# Minibinder mutants against a response regulatory domain

The target is a response regulatory domain-containing protein from Methylobacteriaceae.

Target sequence: MQQTVSSGGAYGVQVLIAGRHKQWRDDVAAQLRRAGFAPTTVDCGVDAMTVLALGLPVDVLVTESSLSGELGSVELALEARALRPDLPIILASDGCREQVEAAELQADDLYVVAAERTDAVASTVREALNARI

Starting binder sequence: MKRKEFLRIMNGLLDRLEKKDGKIIKEIKVSFDEDDRPLSIEVERPGESKSARIFRRIMKRAIEIDIEANQ

This is the structural model for those sequences.
């Protein structure tokens, strides 16, 4: 009989959620909490970059394709990867082709989820973490 | 966060932005308290450059967060 220790206790996996839409952020955070992850939300790319630049614990970045402010999701992903080369990044796309045309974001640890499928984010986070070894 | 770590973070971000956009900042002044924690940052001529504005905002926000965490 084998039992894994709960990952949602004192040291849950830290997920940074960046998104313009509050309802989307709240829905994603709720799904991640149900899956035992520890979400933190920000509404703009600058705040997301600041968290990363400070070295705060972040195991996965989830970004909505739409962000407030001057730093868009593509720029956020590029800068976040440069700061933390091992950081998995999940882009929640609403079907905007401009985000897909950012060819620099090809599949090197970049995962894409439909933005309306907030229920799919937790499984995608788990997939990204398992591939990290 | 202490002086050495703050400056390492700041210089790393600046180097990466200037690698993309060329020189974007002329002068940076950082103030530290008695415990070597950052208090404030002033950036000369952030101007119309998007990268300069982003650099300034990120570093100012980092100081705000550090102060709040140590209150």
């Amino acid at each position: 009989m084998q039992q894994t220790v709960s990952s949602g206790g004192a040291y849950g996996v830290q997920v940074l959620i960046a998104g313009r839409h509050k309802q989307w952020r709240d829905d994603v955070a709720a799904q991640l909490r149900r899956a035992g992850f520890a979400p933190t939300t920000v509404d703009c790319g600058v705040d997301a970059m600041t968290v990363l630049a400070l070295g705060l614990p972040v195991d996965v970045l989830v970004t909505e394709s739409s962000l407030s402010g001057e730093l868009g999701s593509v720029e956020l992903a590029l800068e976040a990867r440069a700061l933390r080369p091992d950081l998995p990044i999940i882009l929640a796309s609403d079907g905007c082709r401009e985000q897909v045309e950012a060819a620099e974001l090809q599949a090197d640890d970049l995962y894409v989820v439909a933005a309306e499928r907030t229920d799919a984010v937790a499984s995608t986070v788990r997939e990204a973490l398992n591939a990290r070894i | 966060m202490k002086r050495k770590e703050f400056l390492r973070i700041m210089n790393g971000l600046l180097d990466r932005l200037e690698k993309k956009d060329g020189k974007i900042i002329k002068e940076i002044k950082v103030s530290f308290d008695e415990d070597d924690r950052p208090l404030s940052i002033e950036v000369e001529r952030p101007g119309e450059s998007k990268s300069a504005r982003i650099f300034r905002r990120i570093m100012k926000r980092a100081i705000e967060i550090d102060i709040e965490a140590n209150q």

All structures here are computed rather than measured, so every effect on binding is a prediction.

## 1. p.Ile9Thr/p.Ile54Val

Binder Ile9, in helix 1, rests against target Ala53, and binder Ile54, in helix 2, against target Glu70. The mutant is predicted to bind less avidly than the starting binder, which remains the working design. Its placement is uncertain. Both mutations remove nonpolar surface, a possible cause.

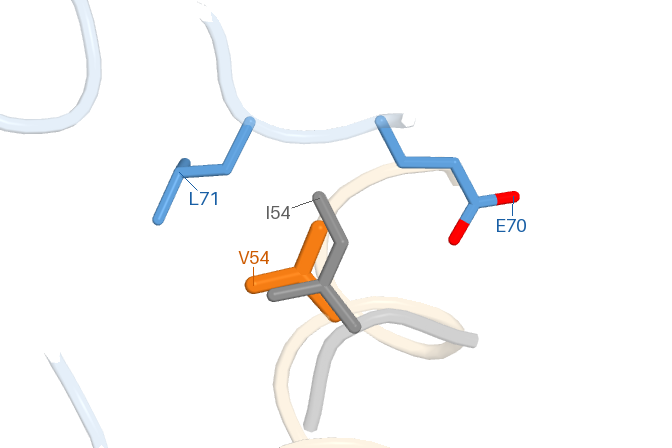
The p.Ile54Val site, with the old side chain gray, the new one orange, and target Glu70 and Leu71 blue. Only one of the repeated predictions is pictured each time, with dashes for its possible hydrogen bonds; some don't hold up in repeat predictions, and the text doesn't count them.

## 2. p.Ile9Val/p.Arg16Tyr

In helix 1, binder Ile9 touches target Ala53, while binder Arg16 salt-bridges target Glu79 and touches Ala82. Predicted binding after these mutations is weaker. No reliable complex emerges, and either the smaller valine or the lost charge could be responsible.

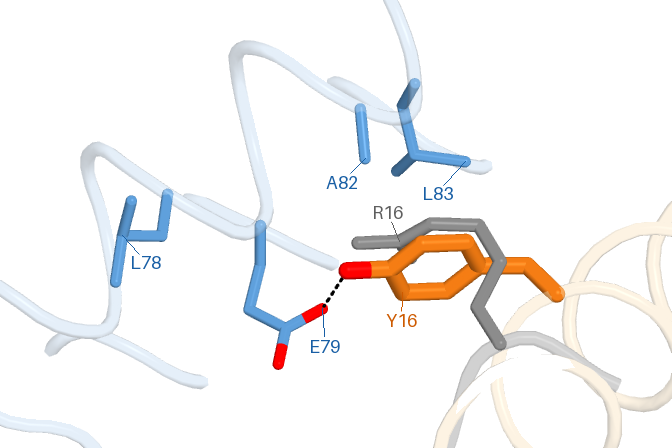
The p.Arg16Tyr site with target Leu78, Glu79, Ala82 and Leu83.

## 3. p.Lys50Arg/p.Ile58Val

In helix 2, binder Lys50 lies against target Glu70, hydrogen-bonds to its backbone and salt-bridges Glu75. Binder Ile58 covers target Val46, Met49 and Thr50. In the model, the pair seems inconsequential for binding, and it is not kept. Arginine preserves the polar bonds and valine reaches the same patch, which may explain the tolerance.

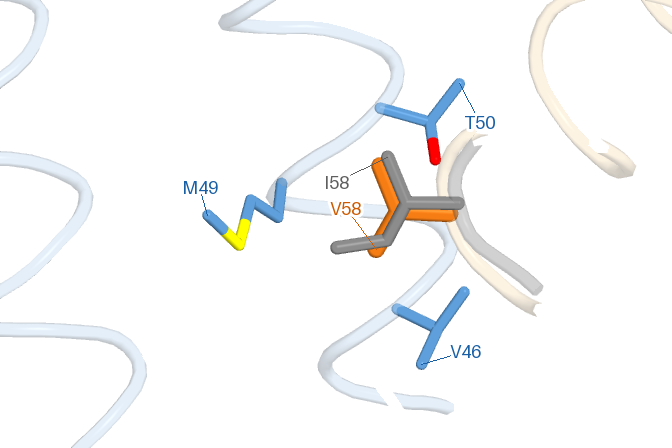
The p.Ile58Val site with target Val46, Met49 and Thr50.

## 4. p.Ile58Asp

Binder Ile58 sits on the largely nonpolar patch of target Val46, Met49 and Thr50. When p.Ile58Asp is introduced, the predicted complex is far weaker. The binder has no dependable position, probably because burying a carboxylate here costs hydration without supplying a charge partner.

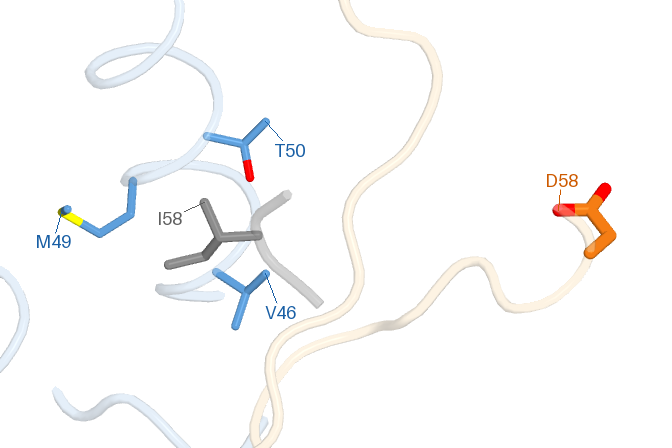
The p.Ile58Asp mutant overlaid on the earlier pose, with target Val46, Met49 and Thr50.

## 5. p.Leu13Met/p.Lys20Arg

In helix 1, binder Leu13 makes no consistent target contact, and binder Lys20 salt-bridges target Glu79. The mutant is expected to bind more avidly and becomes the working design. Binder Met13 reaches target Ala53, and binder Arg20 keeps the Glu79 bridge, while binder Arg16 loses its own. Methionine's flexible reach, arginine's broader charged group, or both may help.

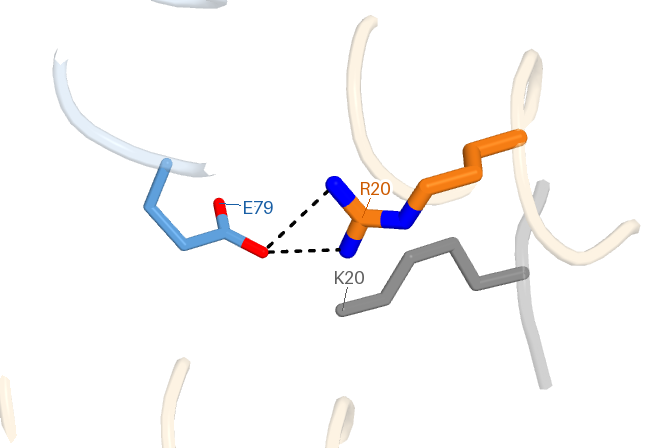
The p.Lys20Arg site with target Glu79.

## 6. p.Arg20Ala/p.Arg61Gly

Binder Arg20 pairs with target Glu79. Binder Arg61, in helix 2, salt-bridges target Asp47 and lies across it, Val46 and Thr50. Computed binding after these mutations is much weaker. The arrangement is unresolved, but neither replacement can form a salt bridge, and glycine may also loosen the helix.

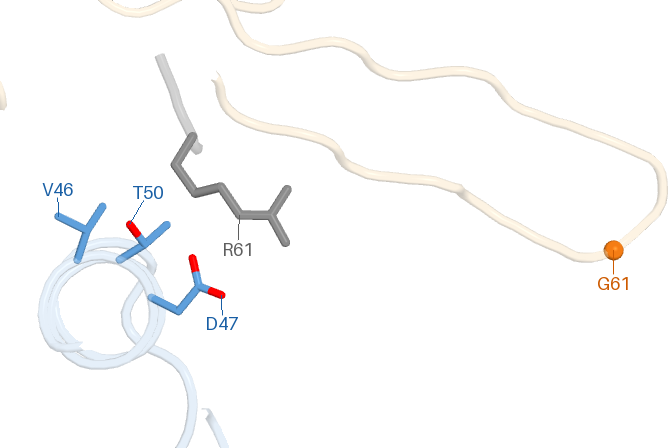
The p.Arg61Gly site overlaid on the earlier pose, with target Val46, Asp47 and Thr50.

## 7. p.Met13Thr/p.Ile58Phe

Binder Met13 touches target Ala53, and binder Ile58 meets target Val46, Met49 and Thr50. In the working design, the pair seems highly unfavorable to predicted binding. Threonine only grazes target Met49, and phenylalanine meets Met49, Thr50 and Ala53. The binder shifts, its Ile9 and Ala62 leaving target Leu54 and its Arg61 leaving target Thr50. The ring may be too bulky, though threonine could contribute.

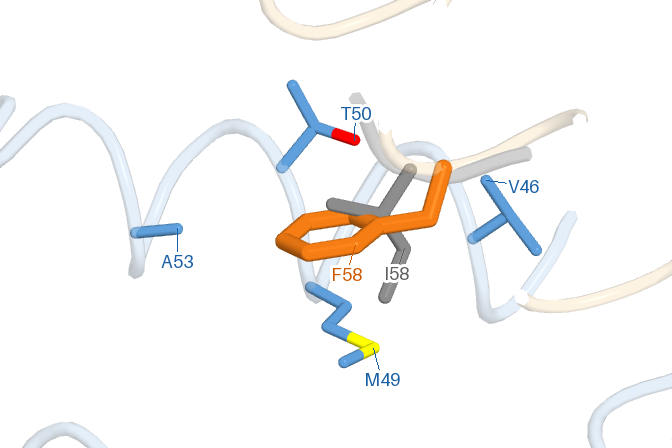
The p.Ile58Phe site with target Val46, Met49, Thr50 and Ala53.

## 8. p.Arg16Trp/p.Lys50His

Binder Arg16 now leans on target Ala82 and Leu83, while binder Lys50 engages target Glu70 and Glu75. When both mutations are introduced, the modeled complex is about as tight, and the working design stands. Tryptophan contacts and hydrogen-bonds to target Glu79. Histidine keeps the Glu70 contacts and replaces the Glu75 salt bridge with a hydrogen bond. The exchanges may be neutral or may cancel.

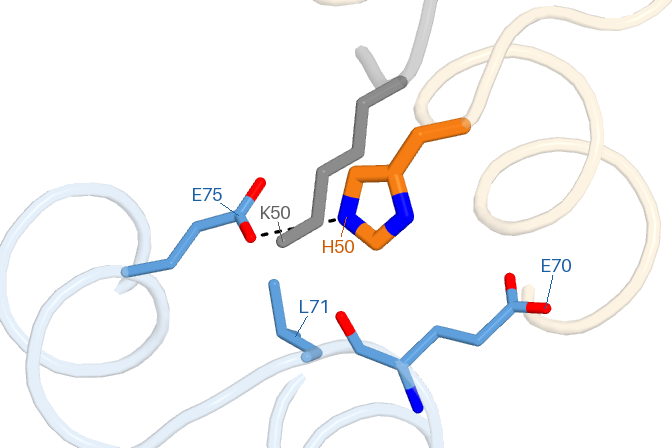
The p.Lys50His site with target Glu70, Leu71 and Glu75.

## 9. p.Lys50Arg

Binder Lys50 touches target Glu70, bonds to its backbone and pairs with Glu75. The mutant is predicted to bind less avidly than the working design. Arginine retains all these interactions, and binder Ile54 gains contact with Glu70, so the contacts do not explain the decline.

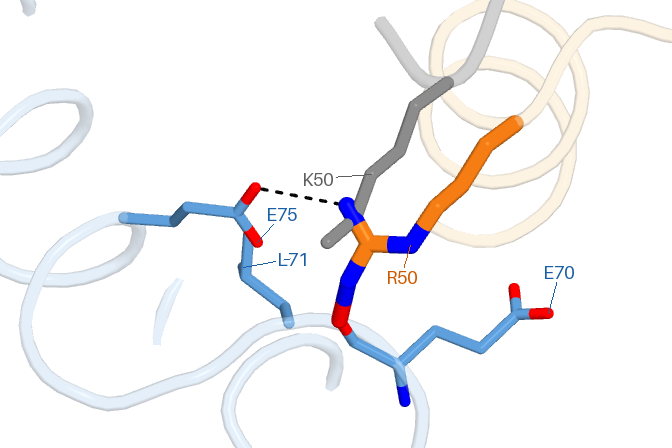
The p.Lys50Arg site with target Glu70, Leu71 and Glu75.

## 10. p.Arg53Met/p.Ile58Gly

In helix 2, binder Arg53 salt-bridges target Glu70, and binder Ile58 covers the patch around target Met49. Expected binding after these mutations is far weaker. The model settles on no clear complex. Glycine probably leaves the patch uncovered, but its effect cannot be separated from that of the lost charge.

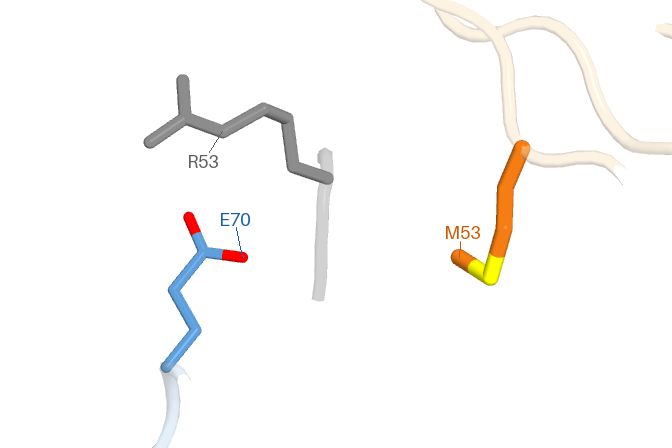
The p.Arg53Met site overlaid on the earlier pose, with target Glu70.

## 11. p.Arg61Tyr

Binder Arg61 lies along target Val46 and Thr50 and pairs with Asp47. It seems from the model that p.Arg61Tyr is very unfavorable to binding. No trustworthy placement results. Tyrosine offers bulk without charge, suggesting that this site needs a flexible, positive partner for Asp47.

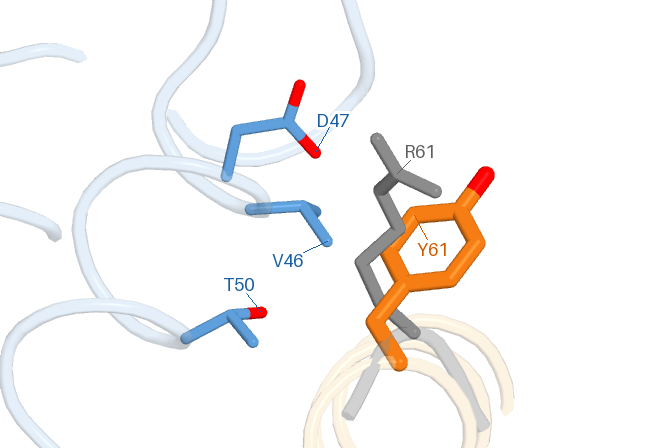
The p.Arg61Tyr site with target Val46, Asp47 and Thr50.

## 12. p.Ala62Leu

Binder Ala62, in helix 2, touches target Leu54. When p.Ala62Leu is introduced, the computed complex is weaker. Leucine reaches target Thr50 as well as Leu54, but Met1, in the binder's N-terminal loop, loses its Leu54 contact. The larger side chain may crowd an already occupied spot.

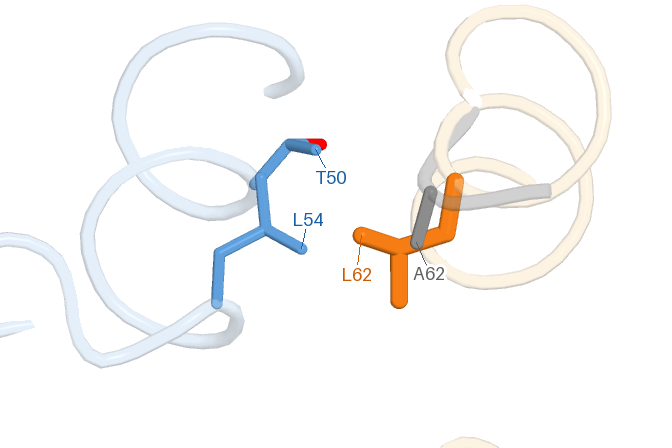
The p.Ala62Leu site with target Thr50 and Leu54.

## 13. p.Arg16Ile/p.Arg61Thr

Binder Arg16 contacts target Ala82 and Leu83, and binder Arg61 bridges to target Asp47 beside Val46 and Thr50. The mutant is expected to bind far less avidly than the working design. Its contacts cannot be assigned reliably. Losing the Asp47 bridge would fit the other position 61 results, though isoleucine may add to the cost.

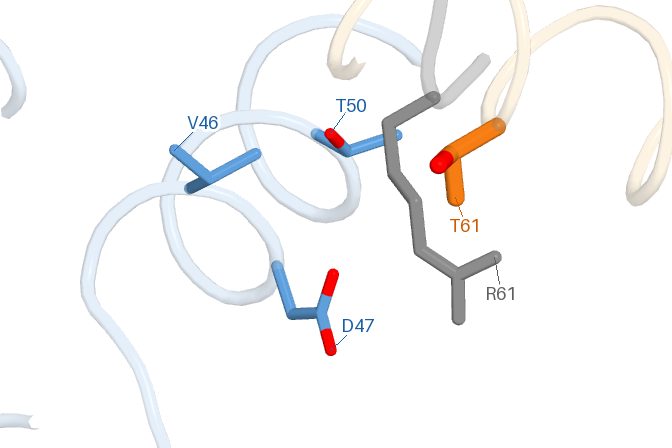
The p.Arg61Thr site with target Val46, Asp47 and Thr50.

## 14. p.Arg57Met

Binder Arg57, in helix 2, touches target Val46 and salt-bridges Glu70. Predicted binding after p.Arg57Met is stronger, and the mutation joins the working design. Methionine lies against both target residues without the bridge. Since binder Arg53 already pairs with Glu70, a nonpolar chain beside Val46 may be worth more than another charge.

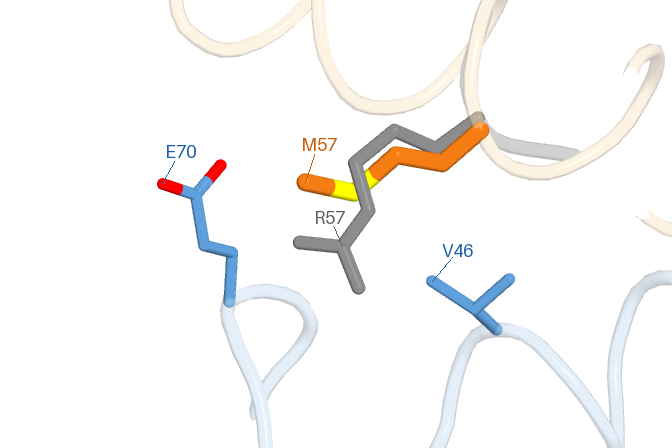
The p.Arg57Met site with target Val46 and Glu70.

## 15. p.Arg16His/p.Leu17Phe

Binder Arg16 rests on target Ala82 and Leu83, while its helix 1 neighbor Leu17 has no persistent target contact. The pair seems favorable to modeled binding and is carried forward. Histidine keeps those contacts and adds packing and a hydrogen bond with target Glu79, which phenylalanine also touches. Binder Met13 gains target Leu83. Fuller coverage of this target helix probably helps, though neither mutation is tested alone.

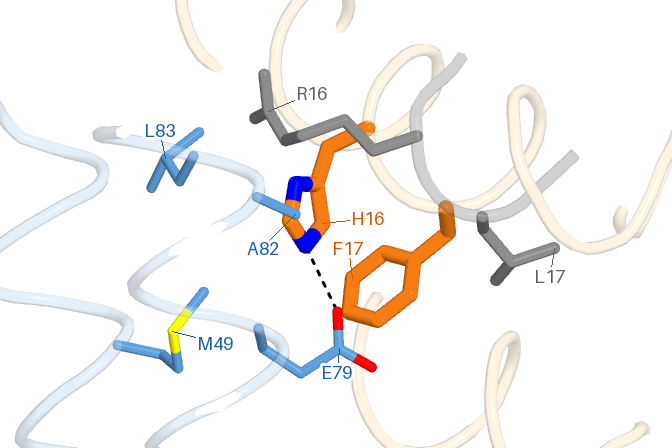
The p.Arg16His/p.Leu17Phe sites with target Met49, Glu79, Ala82 and Leu83.

## 16. p.Met13Phe/p.Arg20Tyr

Binder Met13 spans target Ala53 and Leu83, and binder Arg20 pairs with target Glu79. When these mutations are introduced, the predicted complex is much weaker. Phenylalanine meets target Met49 and Ala53, and binder Ile58 regains target Val46, but tyrosine finds no lasting partner. Losing the Glu79 bridge and the Leu83 contact plausibly outweighs the new packing.

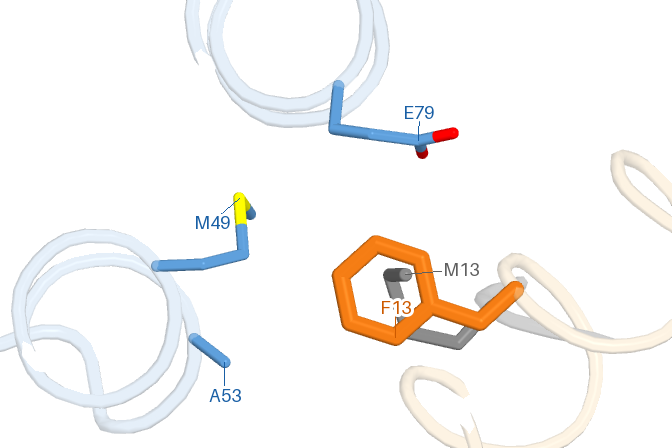
The p.Met13Phe site, with the old binder overlaid on the new pose, near target Met49, Ala53 and Glu79.

## 17. p.Arg20Tyr/p.Ile58Asn

Binder Arg20 bridges to target Glu79, and binder Ile58 sits against target Met49 and Thr50. Computed binding after these mutations is far weaker. The geometry is uncertain, but a missing salt bridge and a polar amide on a nonpolar patch are both likely costs.

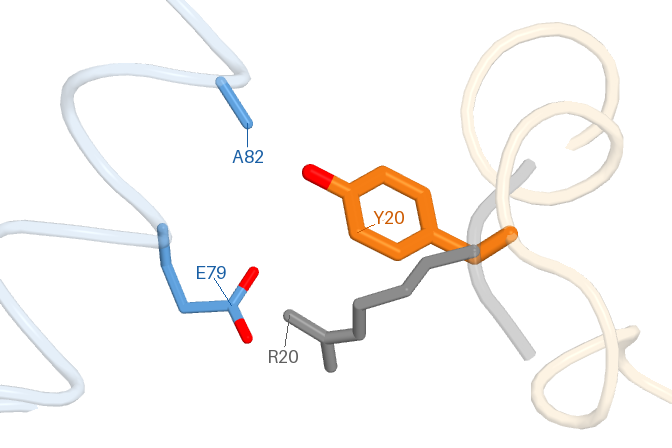
The p.Arg20Tyr site overlaid on the earlier pose, with target Glu79 and Ala82.

## The final design and what the predictions favor

The best design is mutant 15, which carries p.Leu13Met/p.Arg16His/p.Leu17Phe/p.Lys20Arg/p.Arg57Met. It is predicted to bind far better than the starting binder, through a confidently modeled interface.

Final binder sequence: MKRKEFLRIMNGMLDHFEKRDGKIIKEIKVSFDEDDRPLSIEVERPGESKSARIFRMIMKRAIEIDIEANQ

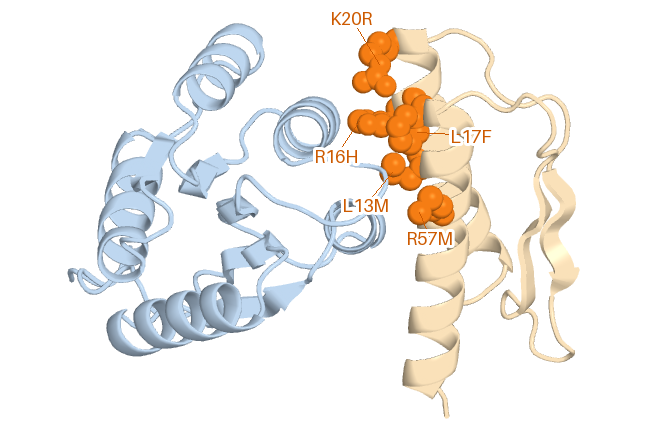
The whole final complex, with the target pale blue, the binder pale orange and side chains that differ from the start as orange spheres.

The predictions favor nonpolar packing flanked by positive partners for the target's acidic residues. Binder position 58 suits a branched aliphatic chain against target Met49 and Thr50, and position 57 a methionine beside target Val46. Binder Ile9 and Met13 cover target Ala53, while binder Met1, Ile9, Ala62 and Ile65 surround target Leu54. Binder His16 and Phe17, favored as a pair, cover the area around target Glu79.

The favored charge pairs, binder first, are Arg61 with Asp47, Arg20 with Glu79, Arg53 with Glu70 and Lys50 with Glu75. Evidence is strongest for Arg61, whereas Lys50's charge may be dispensable.

The models disfavor aspartate at binder position 58, tyrosine at 61, leucine at 62 and, on its own, arginine at 50. Double mutants also caution against glycine, asparagine or phenylalanine at 58, shrinking Ile9, and removing the charge at 20 or 61.